# Nanobody design against a bacterial SRPBCC family protein

Target, a bacterial SRPBCC family protein: MERFIQSKIKLDQTVEQTWKLISTPGMLEQVHPFCKENKVVFWGEQHEKKDLLIYLNGLEYYREFTSWNAFKGYELKIGKEKGKKSRVVWEISARQEKSELKITVFPYESDKISKLIYFWAFQFYIRPLLKRYLNNVLKGIKWHLDKNEKVPRNQFGTHPWFS

Starting binder, a 125-residue nanobody (VHH): QVQLVESGGGLVQAGGSLRLSCAASGRTSSLQTMGWFRQAPGKEREFVAAILLSDGTTYYADSVKGRFTISRDNAKNTVYLQMNSLKPEDTAVYYCAADKASFLDLFDEDSYDYWGQGTQVTVSS

Modelled complex:
């Protein structure tokens, strides 16, 4: 079974408005509280898309899209250029005339460390920190949609992996 | 760039102790993770220990847990590996590695951009 961390947020905007935001190239600079820069590498049709997320502390993760479903969401792999990648799924659901956005991360699990060590690291370190990360990203999306303003850096607190 | 220099290796009797040091120089402010890997003859390089420089969180391979301790100095430019209760199985070249990385990259040797040249540790029976 693949381990994952998941978080969701209710949005006051429609599915169409939410999709327009999350499908816009470069949007992480507007919504992501830990983003320093979001540079497009290429932005083709469907899932033929790749961008660079530079975090506040200078960490550089590439996002390579693997599925693209207009108004429903997308799937991507994220990580350092040469490193192993984690799988991420973004999903939009309708709530009457409003929407809900869910982000699920399936972190890369090394096969070079025992499953017992990884289980404890996952339960007590990875899960809480990735949950906090996902909550902050979702709060940034809501903040931007509600206010039509760029999310300030670290608006919802700092993060030891990304700030 | 960043340069890593290991020191402290050598020959020691089983049950003995050694302390490895890894000094980082250059643009070290970008580093987030430092760790130790080791490679015995004829084996793949394996993870030993790592430390997140932001909060000091440490992790160890099962084979060394309870015997080895990774730590850092106040300046965050040097990490140490205190190796106690050494066994012949610990004989290897020990490599320091460093990266601009989150915890998710910690165990993945391919995610580390900076490596030392290694220091030999030999544990005699």
């Amino acid at each position: 079974m693949e381990r994952f961390i998941q978080s969701k947020i209710k949005l006051d905007q429609t599915v169409e408005q939410t999709w327009k935001l999350i499908s816009t190239p470069g949007m992480l600079e507007q919504v992501h509280p830990f983003c320093k820069e979001n540079k497009v590498v290429f932005w083709g049709e469907q899932h033929e898309k790749k961008d660079l997320l530079i975090y506040l502390n200078g960490l550089e993760y590439y996002r390579e899209f693997t599925s693209w479903n207009a108004f429903k969401g997308y799937e991507l792999k994220i990580g350092k250029e040469k490193g192993k990648k984690s799988r991420v799924v973004w999903e939009i659901s309708a709530r009457q005339e409003k929407s809900e956005l869910k982000i699920t991360v399936f972190p890369y699990e090394s096969d070079k460390i025992s499953k017992l060590i990884y289980f404890w690291a996952f339960q007590f370190y990875i899960r809480p920190l990735l949950k906090r990360y996902l909550n902050n990203v979702l709060k940034g999306i809501k903040w931007h949609l509600d206010k039509n303003e760029k999310v300030p850096r670290n608006q919802f607190g700092t993060h030891p992996w990304f700030s | 760039q960043v340069q890593l220099v290991e020191s402290g290796g050598g020959l020691v009797q089983a049950g003995g102790s050694l302390r490895l040091s890894c000094a980082a120089s250059g643009r070290t402010s970008s580093l987030q993770t430092m760790g130790w890997f080791r490679q015995a003859p004829g084996k793949e390089r394996e993870f030993v220990a790592a430390i997140l420089l932001s909060d000091g969180t440490t992790y160890y391979a099962d084979s060394v847990k309870g015997r080895f301790t990774i730590s850092r100095d106040n300046a965050k430019n040097t990490v140490y590996l205190q190796m106690n209760s050494l066994k012949p199985e610990d004989t290897a070249v020990y490599y320091c590695a460093a990266d601009k990385a989150s915890f998710l990259d910690l165990f993945d040797e391919d995610s580390y951009d900076y490596w030392g040249q290694g220091t030999q540790v030999t544990v005699s029976s």

The target site combines a hydrophobic surface, including I113, A121, Y125, I126 and W161, with a loop bearing the lysines K80 and K84. The starting nanobody meets the former with nonpolar side chains from CDR2 and CDR3, and the latter with CDR3 aspartates.

All structures and binding effects here are computed, not measured. Numbering is sequential along each chain and follows no antibody scheme. Each candidate is a mutation of the template, meaning the best binder design so far.

## 1. L52→T

L52, in CDR2, rests against target Y125. As a result of L52→T, predicted affinity is lost, and the template is unchanged. The candidate cannot be placed reliably on the target, so its contacts are unknown. Threonine is shorter and more polar than leucine and probably covers the tyrosine ring less well.

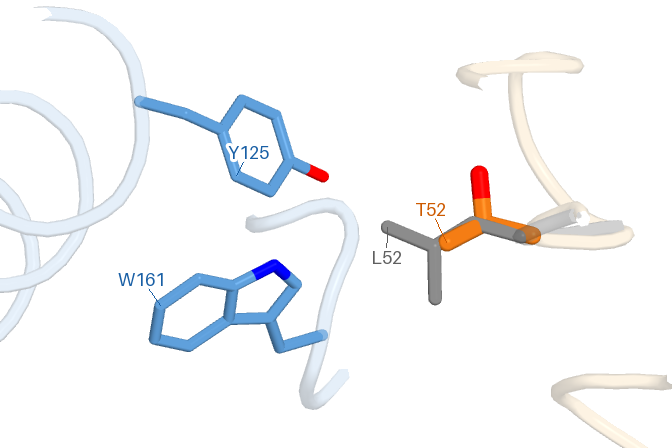
L52→T laid onto the template's pose, with the old side chain in gray, the new one in orange, and target Y125 and W161 in blue. Only one of the repeated predictions is pictured each time, with dashes for its possible hydrogen bonds; a bond that most other predictions lack is treated as absent in the text.

## 2. D110→P

D110, in CDR3, forms a salt bridge with target K84. Against the template, D110→P is predicted to make a poorer binder, and it is dropped. No dependable binding geometry emerges. Proline both removes the charge and restricts the backbone, and this candidate alone cannot separate the two effects.

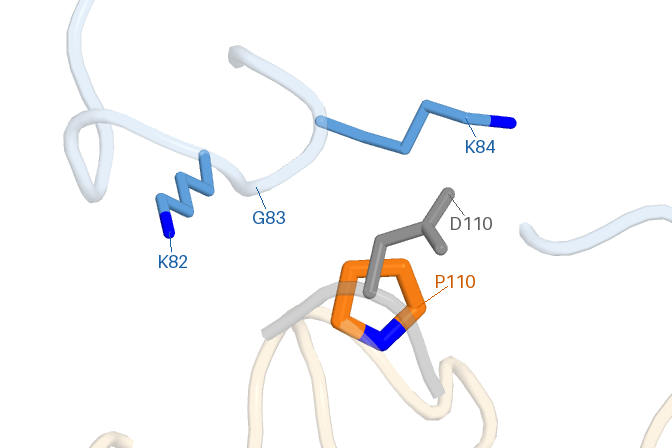
D110→P with target K82, G83 and K84.

## 3. K100→S

K100, in CDR3, hydrogen-bonds through its backbone to target K80. The takeaway for K100→S is that predicted binding deteriorates, so lysine stays. The modelled complex is too uncertain to interpret. Serine could make the same backbone bond, which suggests that the long side chain contributes something of its own.

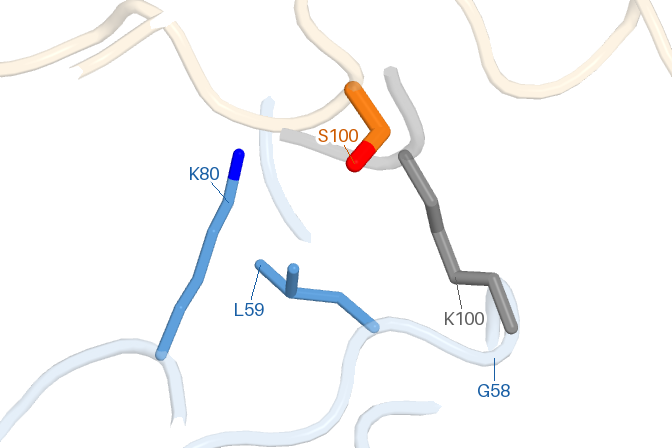
K100→S with target G58, L59 and K80.

## 4. T57→R

T57, in CDR2, only grazes target Y125. According to the model, T57→R likely enhances binding greatly, and this candidate becomes the template.

R57 lies against Y125, probably because its long side chain reaches a ring that threonine could hardly cover. Elsewhere, binder L104 gains contact with target P107 and binder F107 with target K112, while binder Y59 leaves target A121.

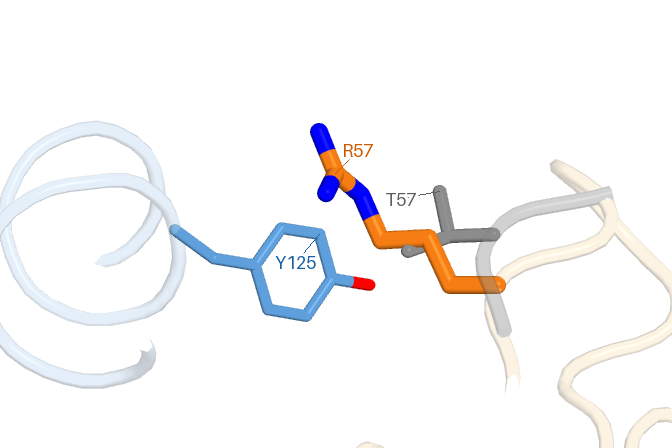
T57→R with target Y125.

## 5. K100→L

In the new template, K100 sits against target G58 and L59 and keeps its backbone bond to K80. As a variant of that template, K100→L is predicted to be a far weaker binder and is set aside.

Leucine only skims target N57, G58, L59 and W161, and the nanobody shifts. New contacts form, including a bond from binder Q32 to the backbone of target P160, but binder F103 loses target Y125 and binder S102 loses its bond to target Y61. Since serine also falls short, lysine's reach or charge may help seat the loop.

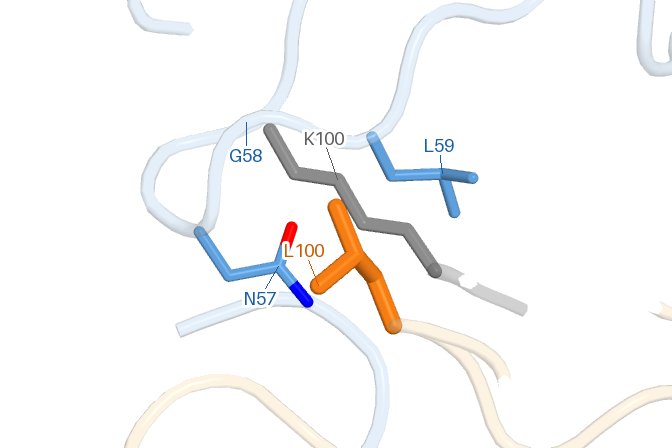
K100→L with target N57, G58 and L59.

## 6. Q32→Y

Q32, in CDR1, makes marginal contact with target N57. With Q32→Y, the binder is expected to bind much less avidly, and the template stands. The prediction settles on no trustworthy arrangement. A rigid ring may be hard to accommodate here, but there are no contacts to confirm that.

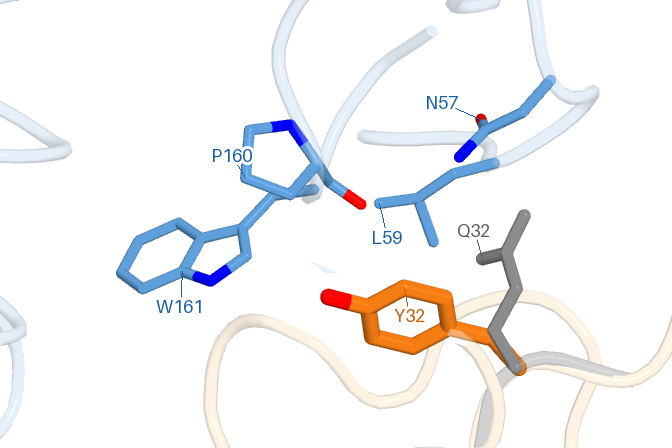
Q32→Y laid onto the template's pose, with target N57, L59, P160 and W161.

## 7. A101→G

A101, in CDR3, brushes target L59. As a result of A101→G, predicted affinity is gained, and the mutation is carried forward.

Glycine touches L59 just as lightly, but other contacts change. Binder Q32 now lies against target W161 and hydrogen-bonds to its backbone, and binder Y59 meets target I117. Binder K100 loses its contacts with target G58 and K80, and binder S102 its bond to target Y61. Glycine's backbone freedom may let the loop settle more favorably overall.

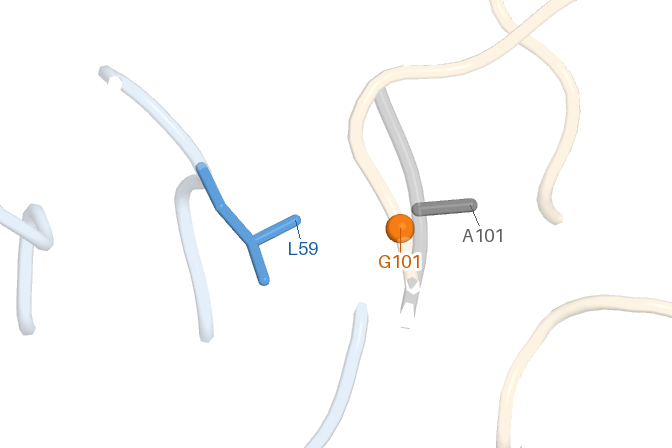
A101→G with target L59.

## 8. Q32→Y

With G101 in the template, Q32 rests on target W161 and bonds to its backbone. Against this template, Q32→Y is predicted to make a much poorer binder and is not kept.

Tyrosine stays against W161 and hydrogen-bonds to target Y125 and W161, but glutamine's bond to the backbone is gone. Despite some gains elsewhere, binder Y59, K100 and F103 lose target I117, L59 and Y118, respectively. Fitting the ring may cost more in surrounding packing than its bonds repay.

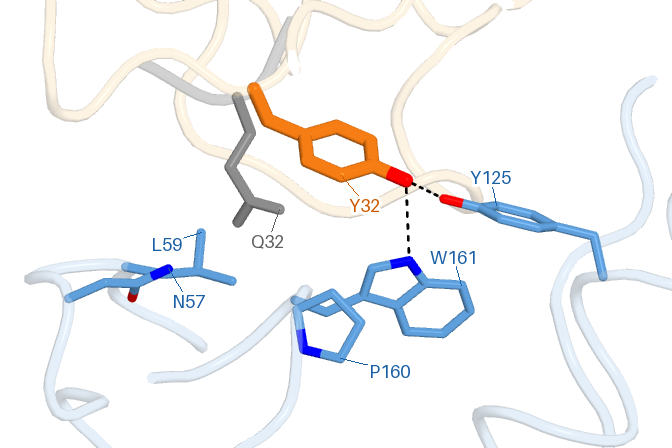
Q32→Y with target N57, L59, Y125, P160 and W161.

## 9. L106→A

L106, in CDR3, has no persistent contact with the target. The takeaway for L106→A is that predicted binding improves, making this the new template.

Alanine does not engage the target either. Binder D105 now leans on target K80, while binder S111 ceases to. That exchange does not clearly explain the gain, which may come indirectly from the loop's shape.

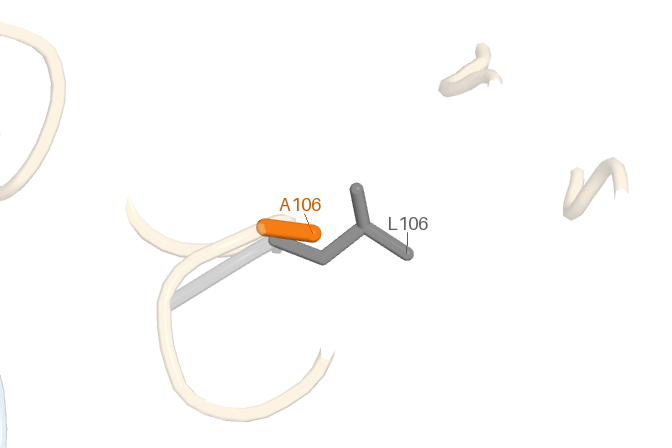
L106→A, with no target residue near enough to be drawn.

## 10. Q32→Y

In the template carrying A106, Q32 still touches target W161 and bonds to its backbone. According to the model, Q32→Y likely diminishes binding, so glutamine remains.

Tyrosine again lies on W161 and bonds to target Y125 and W161. Binder F103 gains target W161 but loses Y118, while binder S102 and L104 regain target Y61 and P107. Across three templates, the slimmer and more flexible glutamine appears to fit better.

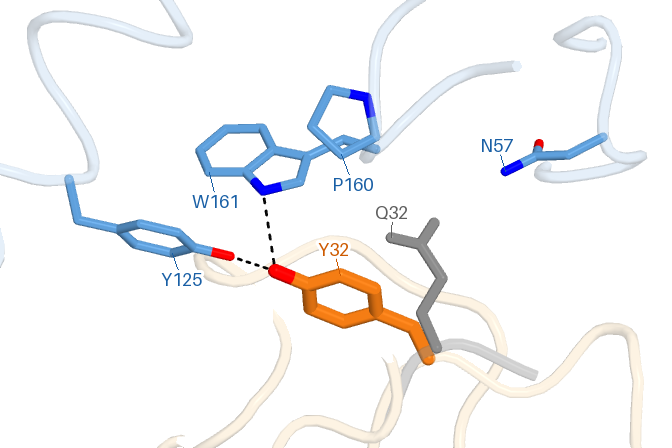
Q32→Y with target N57, Y125, P160 and W161.

## 11. G101→W

G101, in CDR3, is in glancing contact with target L59. As a variant of the template, G101→W is a far weaker predicted binder and is discarded. Its position on the target is unresolved. With glycine favored over both alanine and tryptophan, this position seems to have little room or to need a flexible backbone.

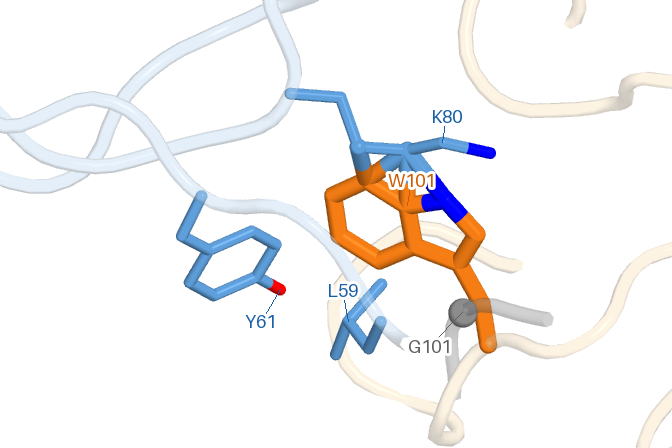
G101→W with target L59, Y61 and K80.

## 12. R57→M

R57, in CDR2, lies against target Y125. With R57→M, the binder is expected to bind about as before, and the template keeps arginine.

Methionine preserves the Y125 contact, suggesting that reach matters here more than charge. Separately, binder D108 trades its bond to the backbone of target K84 for one to target Y108 and approaches the like-charged target D111.

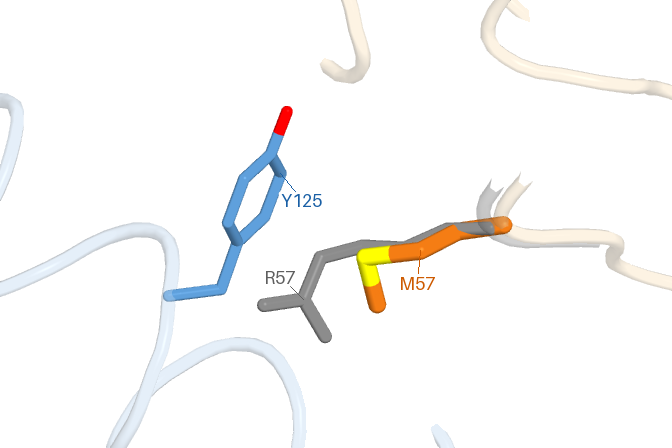
R57→M with target Y125.

## 13. F107→L

F107, in CDR3, nestles against target S110, K112 and I113. As a result of F107→L, computed affinity falls, and phenylalanine is retained.

Leucine reaches the same residues, but probably covers them less fully than a broad aromatic ring. Binder F103 and D110 also lose target Y118 and K82, although binder Y59 and L104 pick up target A121 and I126.

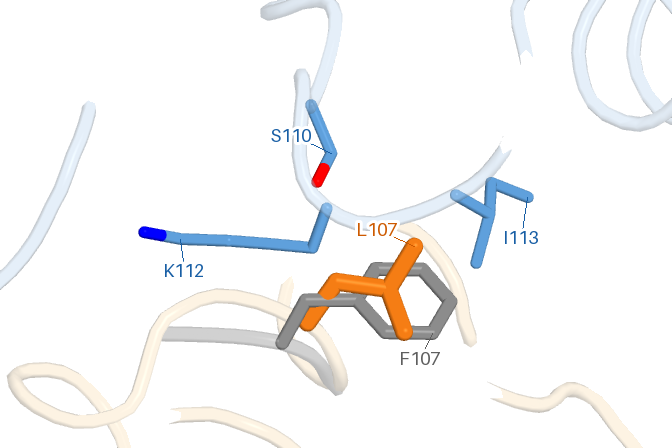
F107→L with target S110, K112 and I113.

## 14. Y59→H

Y59, in CDR2, sits against target I113 and I117. Against the template, Y59→H is predicted to make a far poorer binder and is not adopted. No reliable complex is obtained. The smaller, more polar histidine is plausibly a poor partner for the hydrophobic isoleucines.

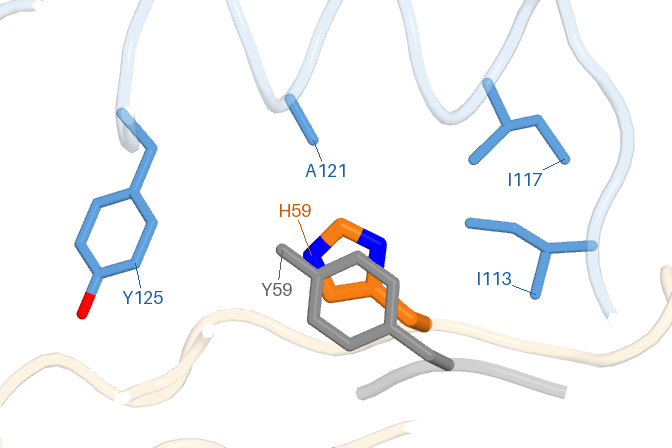
Y59→H with target I113, I117, A121 and Y125.

## 15. D99→A

D99, in CDR3, lies alongside target K80 and forms a salt bridge with it. The takeaway for D99→A is that predicted binding deteriorates sharply, so aspartate stays.

Alanine scarcely reaches K80 and cannot pair with its charge. Binder K100, S102 and L104 regain contacts with target K80, Y61 and P107, but these apparently cannot replace the salt bridge.

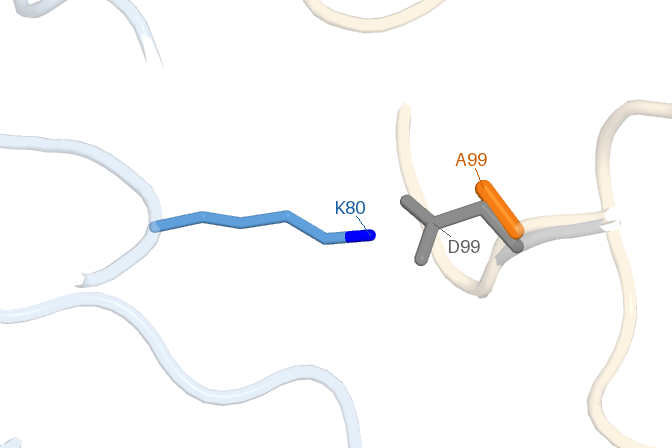
D99→A with target K80.

## 16. D55→R

D55, in CDR2, hydrogen-bonds to target Y125 in the starting design but only brushes it in the template. According to the model, D55→R likely diminishes binding greatly, and the template is unchanged.

Arginine finds no lasting target partner, and so small a contact change does not explain the loss. One possibility is that a positive charge close to binder R57 unsettles CDR2.

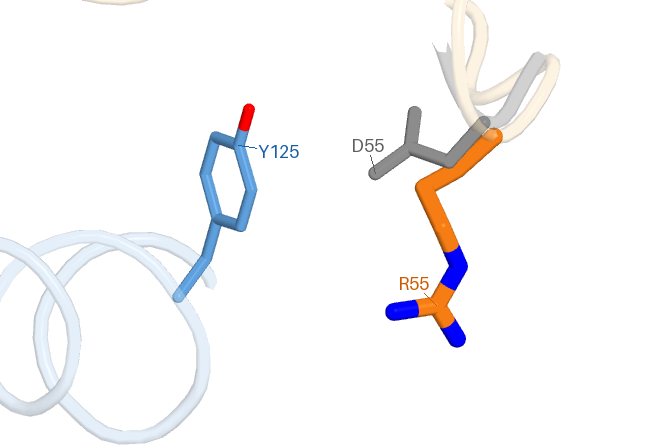
D55→R with target Y125.

## 17. D110→G

D110, in CDR3, now rests against target K82, without its original salt bridge to K84. With D110→G, the binder is expected to bind much as before, and the template keeps aspartate.

Glycine makes only faint contact with target K82 and G83. The side chain seems dispensable in this template, so the earlier proline result may reflect backbone restriction, though that template still had the salt bridge to lose.

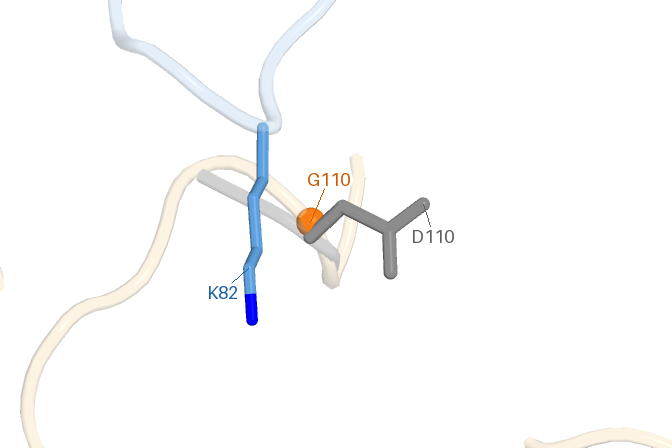
D110→G with target K82.

## 18. F103→N

F103, in CDR3, sits among target I113, Y118, A121, Y125 and I126. As a variant of the template, F103→N is predicted to be a much weaker binder and is dropped. Its placement cannot be determined with confidence. A small polar amide probably cannot stand in for a phenyl ring in this hydrophobic patch.

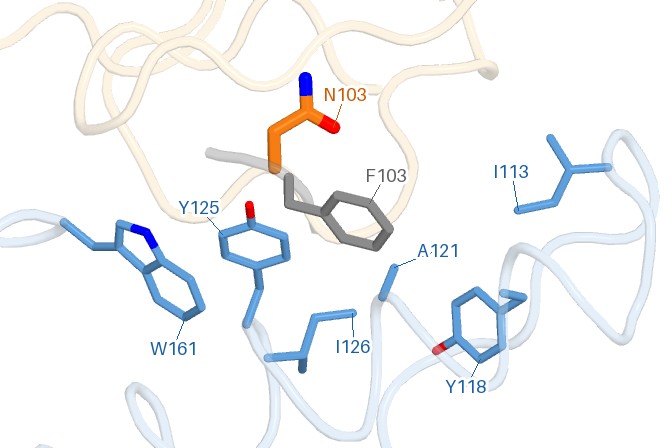
F103→N with target I113, Y118, A121, Y125, I126 and W161.

## The final design

The best design is candidate 9, which carries T57→R, A101→G and L106→A. It is predicted to bind far better than the starting nanobody, and its interface is modelled with confidence.

Final sequence: QVQLVESGGGLVQAGGSLRLSCAASGRTSSLQTMGWFRQAPGKEREFVAAILLSDGRTYYADSVKGRFTISRDNAKNTVYLQMNSLKPEDTAVYYCAADKGSFLDAFDEDSYDYWGQGTQVTVSS

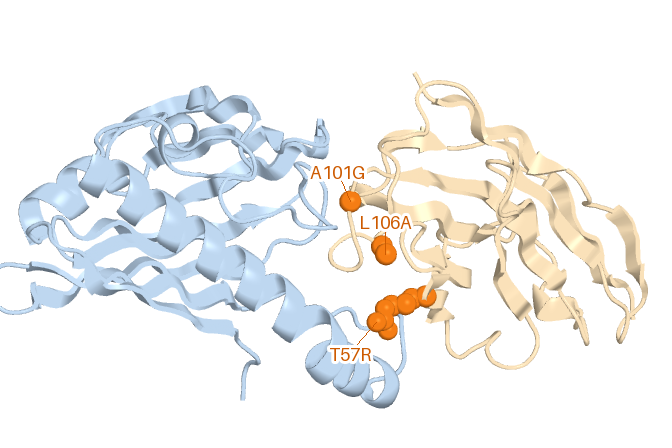
The whole final complex, with the target in pale blue, the binder in pale orange, and the side chains changed by T57→R, A101→G and L106→A as orange spheres.

## What this target wants from a binder

The predictions favor aromatic side chains on the target's hydrophobic surface: binder F103 among the helix residues, Y59 against target I113 and I117, and F107 along target S110, K112 and I113. Target Y125 is best covered by leucine at binder position 52 and a long side chain, arginine or methionine, at 57.

At the lysine loop, they favor an acidic residue at binder position 99 to pair with target K80. Binder D105, D108 and D113 also engage this loop in the model, but are untested. Elsewhere in the binder, they favor glutamine at 32 against target W161, lysine at 100 against target L59, glycine at 101 and alanine at 106.

The predictions argue against smaller or more polar replacements at binder positions 52, 59, 103 and 107, and against removing the charge at 99. They also disfavor tyrosine at 32, arginine at 55, serine or leucine at 100, bulk at 101, and proline at 110, where glycine is tolerated.